A glutamate sits on a strand of the target, a chagasin domain-containing protein (proteinase inhibitor I42) from Methanomicrobiales, with exposed tyrosines, a tryptophan and a proline in the surrounding site. The binder is a nanobody, and each chain is numbered sequentially rather than by an antibody scheme. All structures and binding changes here are computed by a model, not measured.

Target: MCLLGAGCTSQPTEEGTPTATPTPAETATPAPAAEYVFNETNNNETVTLPAGSEITISLDENPTTGYEWNVTSSAGLEYVNDTYIAPETGLVGAGGVHVWEYTAAEKGAGEFSAIYKRSWEETTGNETTFSMTFTIE

Starting nanobody: QVQLQESGGGLVQAGGSLRLSCAVSGIDFSNSALYWYRQAPGKQRELVAIIYPTGITLYADSAKGRFTISRDNTKNTVYLQMDNLKPEDTAVYYCNAKYRGRHYWGQGTQVTVSS

Computed backbone of the complex, before any changes:
């Protein structure tokens, strides 16, 4: 029960007057650019974010086995950097994390897709994959 | 166009040393990860070592303690110092660079370790 308050009071504060016209939301200024961080739990997700936003994708990787993420698409995204973070020392065969950074520079559709494979072997279609799509506003 | 050119391979006696070099052009070398792989006759290709743009290095177990990967960003060159070589190290050694998610391969250089 809110708030007939319209008036929530008196006023001048509209801060309580909602007459809420849904319309304003339609004309609202787009959200400001921000930093968005993703990992394996975001596989196959579509995310909406503002132009100018930073995108960080972190995926587990163990290059000592010869397997690495091979990026097959970063359409609509501006590449900034990628780096590998090593695992704690002492574990044979332990993997680290590969981190990619992009900027969602222009409005439109964006995509990040990668296949986890040995780069000298042909793609068979059975590889572990990661994919995200972006709606950049 | 990306080019990787290995050099420094050859024949060496067991216990000896070799230094491999790989000159890279056509990509942003300082922001590329650099790799050495090797492939012996009849065997699968295997990782030897990686050096990332950050300077972090990784080594396969067979290389730890004997091989050292390094890079010189002013010369766009990655190196593999191989010490205490054994006949089991005989292989074609391949340089590889990864930049923006793509791998680029050299043609390989032969290393033969005689007993």
């Amino acid at each position: 029960m809110c708030l007939l308050g319209a008036g929530c009071t008196s006023q001048p504060t509209e801060e309580g007057t909602p007459t809420a016209t849904p319309t304003p939301a339609e004309t609202a200024t787009p959200a400001p650019a921000a930093e968005y961080v993703f990992n394996e739990t975001n596989n196959n997700e579509t995310v909406t974010l503002p132009a100018g936003s930073e995108i960080t994708i972190s995926l587990d990787e163990n290059p000592t086995t010869g397997y690495e993420w091979n990026v097959t698409s970063s359409a609509g995204l501006e590449y900034v950097n990628d780096t590998y973070i090593a695992p704690e020392t002492g574990l044979v065969g332990a993997g680290g994390v590969h981190v990619w950074e992009y900027t969602a520079a222009e409005k439109g559709a964006g995509e990040f897709s990668a296949i986890y494979k040995r780069s000298w072997e042909e793609t068979t279609g059975n590889e572990t994959t990661f994919s995200m799509t972006f709606t950049i506003e | 166009q990306v080019q990787l050119q290995e050099s420094g391979g050859g024949l060496v006696q067991a216990g000896g040393s070799l230094r491999l070099s790989c000159a890279v052009s056509g990509i942003d070398f300082s922001n590329s990860a650099l790799y050495w792989y090797r492939q012996a006759p009849g065997k699968q290709r295997e990782l030897v070592a990686i050096i990332y743009p950050t300077g972090i290095t990784l080594y396969a177990d067979s290389a730890k303690g004997r091989f050292t990967i390094s890079r010189d960003n002013t010369k766009n060159t990655v190196y593999l110092q191989m010490d205490n070589l054994k006949p089991e190290d005989t292989a074609v050694y391949y340089c590889n660079a990864k930049y923006r998610g793509r791998h680029y391969w050299g043609q390989g250089t032969q290393v033969t370790v005689s007993s």

Initially, the binder's Y35 and H103 hydrogen-bond to that glutamate, E68. Its CDR2 loop lies against the target's P63 and Y84, CDR3 reaches Y79, and the framework meets T64 and W120. Each mutant is compared with the template, meaning the best design so far, and replacements always refer to the binder.

Evaluate I56T: is the predicted binding better, worse or equivalent? Equivalent. In CDR2, I56 only grazes the target's Y84 and A86, and the smaller, polar threonine makes no lasting contact. There is apparently little to lose here, and the template stays.

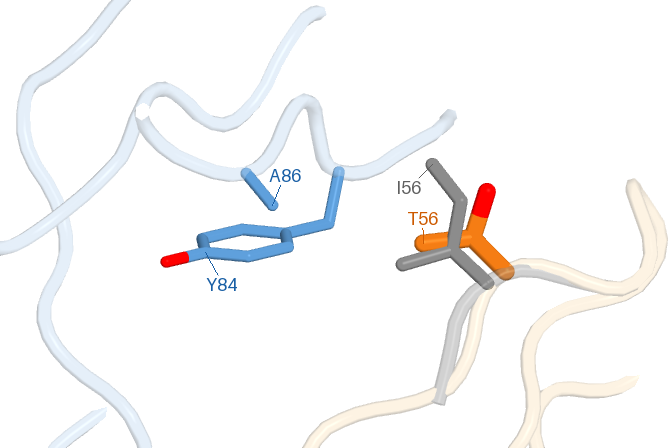
I56T near the target's Y84 and A86, with the old side chain gray, the new one orange and target residues blue. The close-ups each come from a single predicted structure, whose polar contacts are dashed; some don't hold up in repeat predictions, and the text doesn't count them.

Would the Y35I and Y52V mutant be expected to bind less well than the template? Yes, far weaker binding is predicted. Y35 in CDR1 lies against the target's E68 and hydrogen-bonds to it, while Y52 in CDR2 rests on Y84. Short aliphatic side chains offer neither ring nor hydroxyl, and the model cannot place this mutant reliably. Either loss could be responsible.

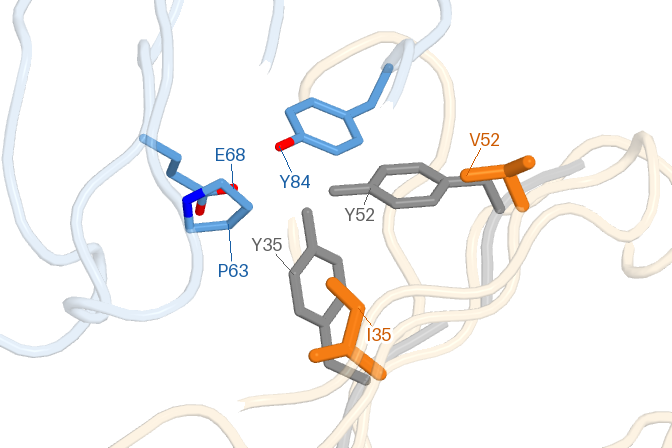
Y52V and Y35I with the target's P63, E68 and Y84.

What would you expect from Y52W? Much weaker binding is expected. Tryptophan still meets the target's Y84, but the nanobody shifts and its L58 loses touch with P63 and Y84. The larger ring probably cannot fit without displacing its neighbors, so aromatic character alone seems insufficient.

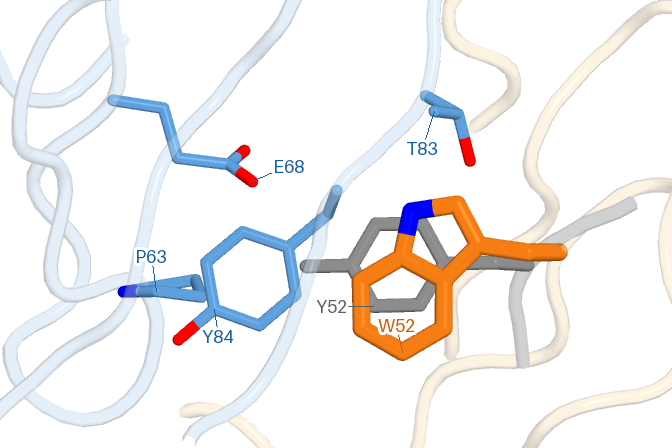
Y52W with the target's P63, E68, T83 and Y84.

True or false: with T54R and I56L, predicted binding falls below the template's. False; it is about the same. Arginine, like threonine before it, only brushes the target's T83. Leucine settles more fully against Y84 and A86, but these CDR2 replacements bring no net gain and are not kept.

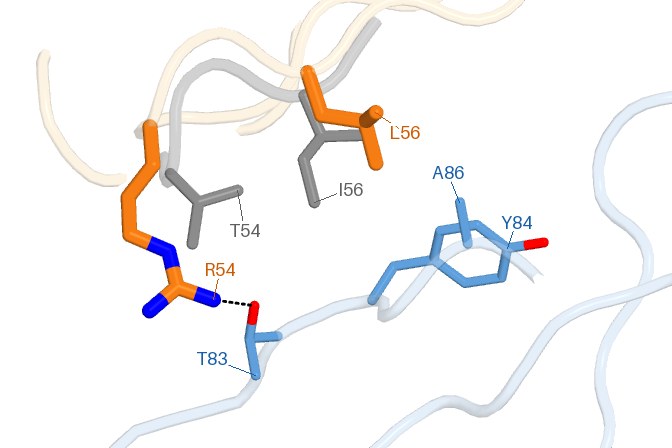
I56L and T54R with the target's T83, Y84 and A86.

Is Y59L predicted to make a better, worse or equivalent binder? A worse one. Y59 in CDR2 makes glancing contact with the target's T64, which leucine loses. So faint a contact hardly explains the drop; the tyrosine may instead support the nanobody's own structure.

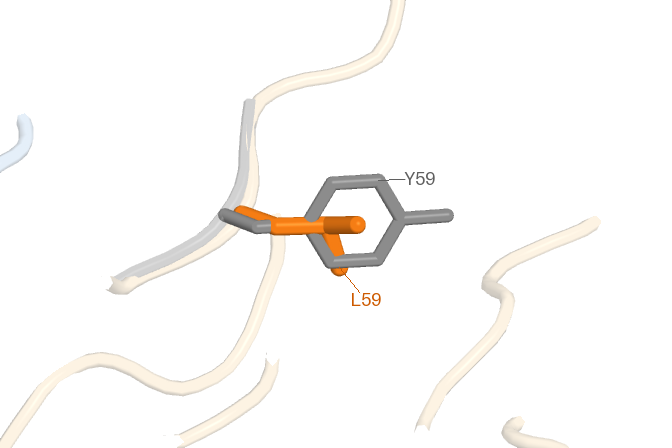
Y59L, with no target residue close enough to be drawn.

Is weaker binding to be expected from Y35N? Yes, it is predicted to be much weaker. Asparagine can donate hydrogen bonds, yet it makes no steady contact with the target, and the nanobody shifts. It is probably too short to reach E68, where tyrosine supplies both a hydroxyl for the carboxylate and a ring to lie alongside.

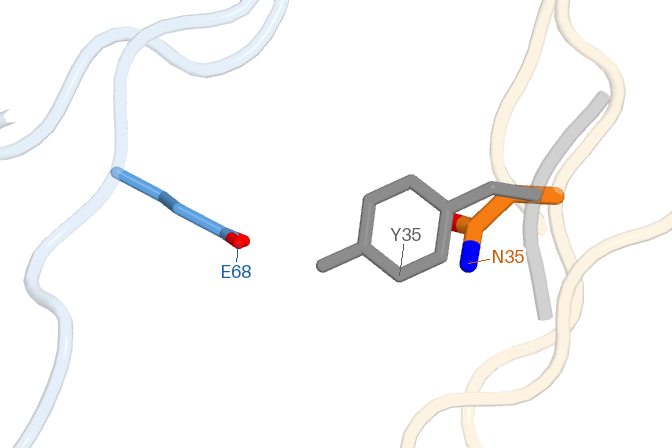
Y35N with the target's E68.

What would you expect if Y52H and N96D were applied together? Far weaker binding is predicted, with no trustworthy model of the complex. Histidine offers the target's Y84 a smaller, more polar ring than tyrosine. N96 in CDR3 has no steady target contact, but aspartate adds a negative charge to a binder facing E68. The two effects cannot be separated.

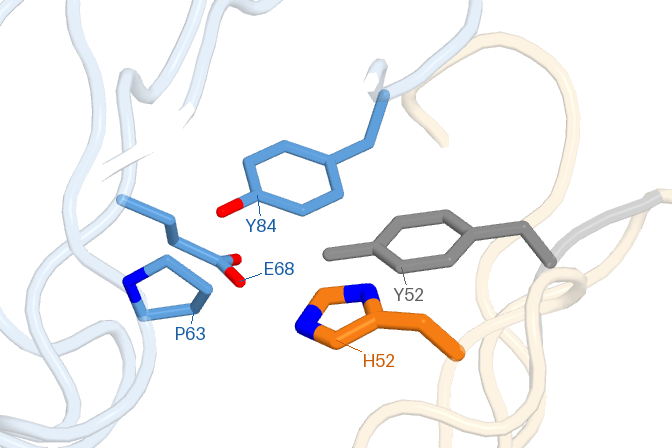
Y52H with the target's P63, E68 and Y84.

True or false: L58I with R100N is predicted to bind less well than the template. True. In CDR2, isoleucine keeps the target's Y84 but trades P63 for T64. In CDR3, asparagine stays against the target's Y79 and hydrogen-bonds to its Y102, while the binder's Y99 also reaches Y79. The added contacts bring no net benefit, perhaps because leucine's fit against the proline matters more, though neither replacement is tested alone.

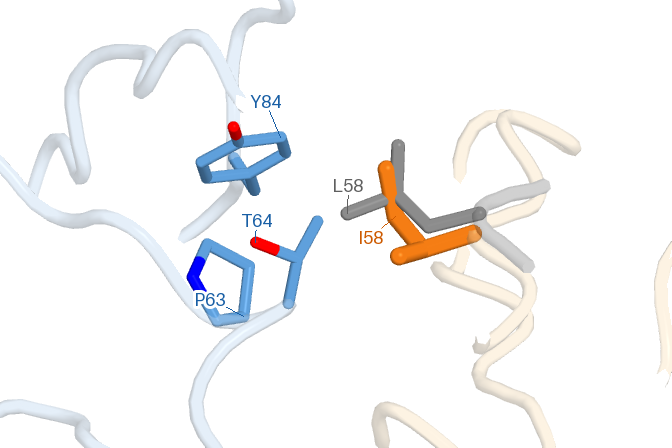
L58I with the target's P63, T64 and Y84.

Evaluate Y52A with L58E: better, worse or equivalent in the prediction? Far worse, and no convincing pose emerges. Alanine removes the ring that meets the target's Y84, and glutamate puts a charge where leucine covers P63 and Y84. Both plausibly spoil the same hydrophobic patch.

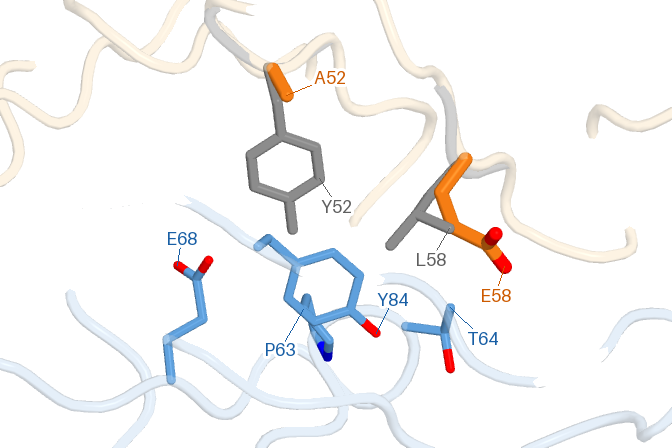
L58E and Y52A, laid onto the template's pose, with the target's P63, T64, E68 and Y84.

Would the R100L mutant be expected to bind less well? No, comparable binding is predicted. The binder's R100 leans on the target's Y79, whereas leucine finds no steady partner. Both the charge and this contact appear dispensable, but nothing is gained and the template keeps arginine.

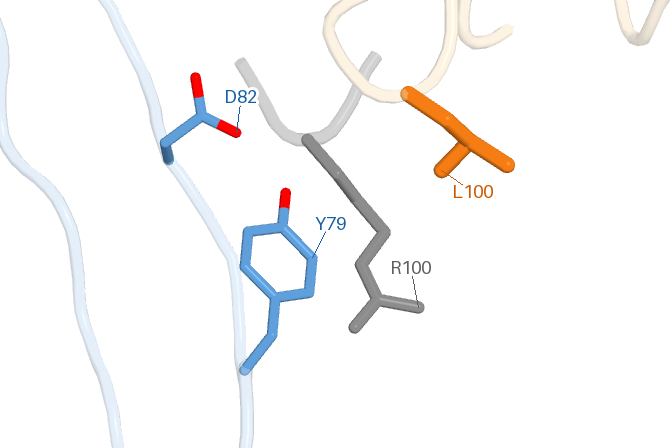
R100L with the target's Y79 and D82.

What would you expect from K98R combined with H103E? Much weaker binding is expected, without a dependable pose. In CDR3, K98 hydrogen-bonds to the backbone of the target's W69, while H103 bonds to E68 and rests on S119. A glutamate facing E68 would likely be repelled, although the bulkier arginine may also interfere.

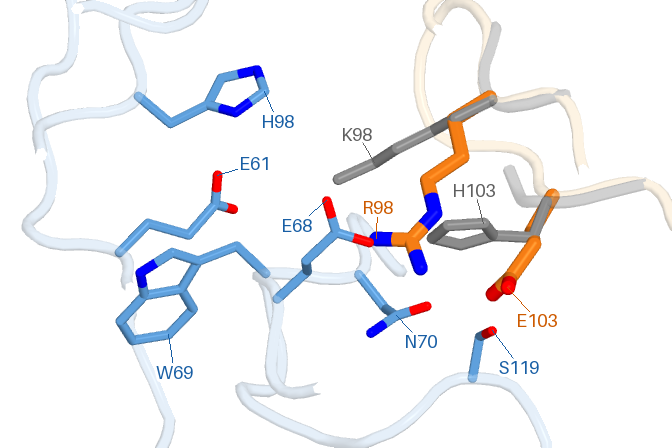
K98R and H103E, laid onto the template's pose, with target residues including E68, W69 and S119.

True or false: with I56T and R102K, predicted binding drops below the template's. False; it improves, and this mutant becomes the template. T56 only brushes the target's A86, and neither arginine nor lysine at CDR3 position 102 holds a target contact. Since I56T alone is neutral, the lysine seems to make the difference, at least alongside T56. The contacts do not reveal why.

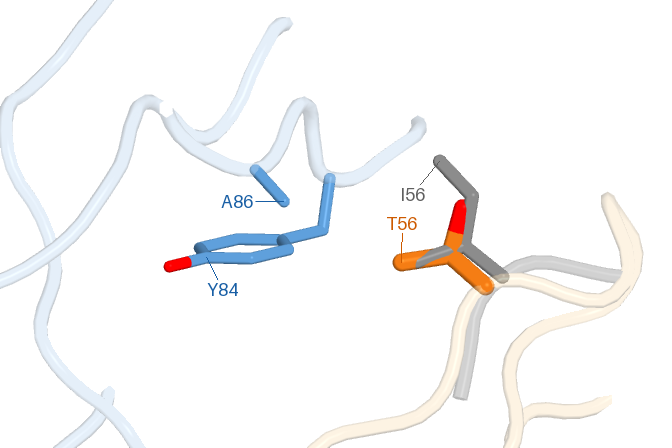
I56T with the target's Y84 and A86.

Are T56G and K102R together predicted to be better, worse or equivalent? Far worse. Glycine loses the light touch on the target's A86, and the restored arginine again has no steady partner. These contacts explain little. The reversion presumably surrenders the preceding gain, and glycine may also loosen CDR2.

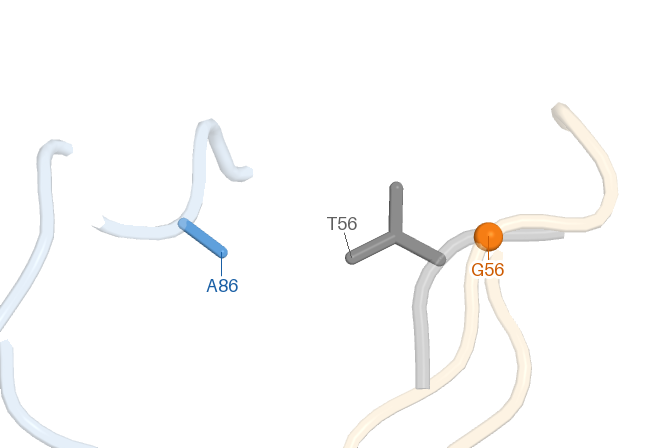
T56G with the target's A86.

Would the L58A mutant be expected to bind less well than the template? Yes, weaker binding is predicted. In this template, L58 nestles against the target's P63, T64 and Y84. Alanine only skims the first two and misses Y84, which suggests that leucine's nonpolar bulk is needed to span the patch.

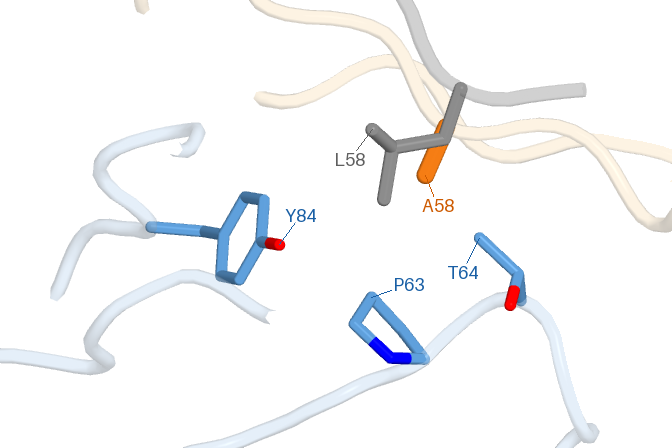
L58A with the target's P63, T64 and Y84.

What would you expect if G101L were applied? Much stronger binding is expected. G101 in CDR3 has no side chain and only grazes the target's N70, whereas leucine lies against V71 and Y79. Covering this aliphatic and aromatic surface probably buries hydrophobic area that glycine leaves open. This mutant becomes the template.

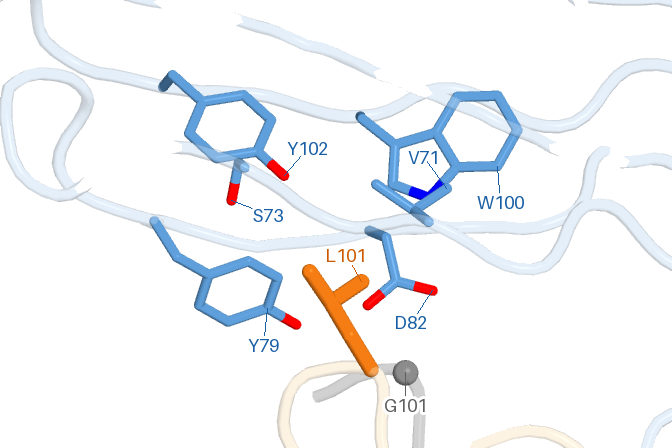
G101L with target residues including V71, S73 and Y79.

True or false: Y59L with H103Q is predicted to bind less well than the template. True, by a large margin. Leucine retains the faint contact with the target's T64. Glutamine hydrogen-bonds to S119 but gives up histidine's bond to E68. That exchange may be costly, but Y59L is unfavorable alone on the starting design and could share responsibility.

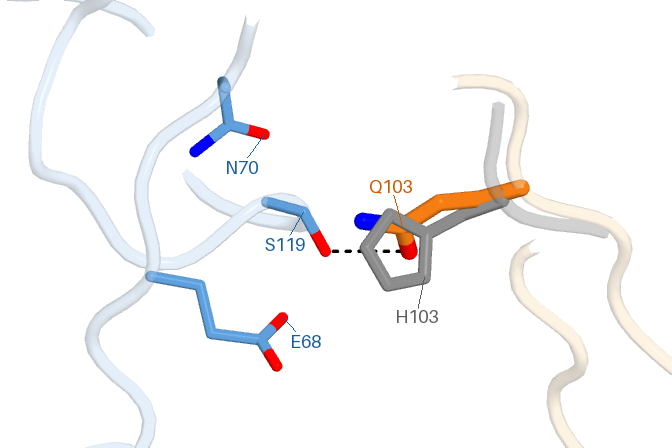
H103Q with the target's E68, N70 and S119.

Evaluate Y35S with R100F: is the predicted binding better, worse or equivalent? Far worse. Serine has a hydroxyl but loses contact with the target's E68, even as the binder's H103 settles against that glutamate. Phenylalanine preserves the contact with Y79. Given the tolerance of R100L and the cost of Y35N, the missing tyrosine is the likelier cause.

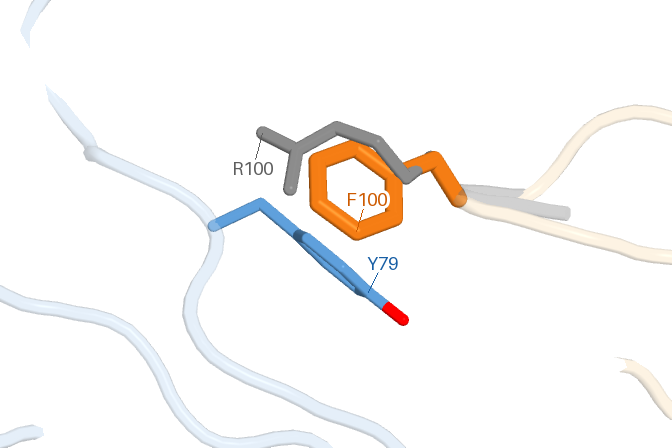
R100F with the target's Y79.

The best design overall carries I56T, G101L and R102K. It is predicted to bind far better than the starting nanobody, with a confidently modelled interface.

Final nanobody: QVQLQESGGGLVQAGGSLRLSCAVSGIDFSNSALYWYRQAPGKQRELVAIIYPTGTTLYADSAKGRFTISRDNTKNTVYLQMDNLKPEDTAVYYCNAKYRLKHYWGQGTQVTVSS

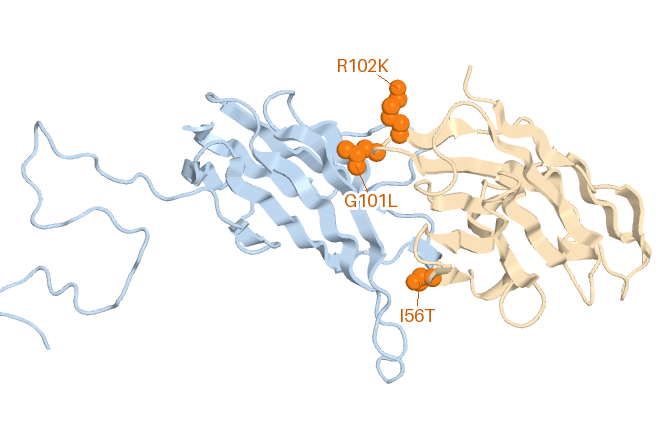
The final complex, with the target pale blue, the binder pale orange and side chains that differ from the start as orange spheres.

Against this target, the predictions favor surrounding E68 with polar partners that can reach it. The binder's Y35 and H103 supply hydrogen bonds, and K98 forms a salt bridge with it in the final design. They also favor well-fitted hydrophobic contacts: tyrosine at binder position 52 against Y84, leucine at 58 across P63, T64 and Y84, and leucine at 101 against V71 and Y79. The binder's Y37, R45 and W105 meet the target's W120, while L47 and I50 touch T64 and P63, though none of these is varied.

Binder positions 54, 56 and 100 tolerate some change, while tyrosine at 59 and lysine at 102 are preferred for reasons the contacts leave open. The predictions argue against shortening Y35, enlarging Y52 or trimming L58. More tentatively, since the evidence comes from paired replacements, they discourage smaller residues at 52, glycine at 56, and negative charge facing E68 or the hydrophobic patch at P63 and Y84.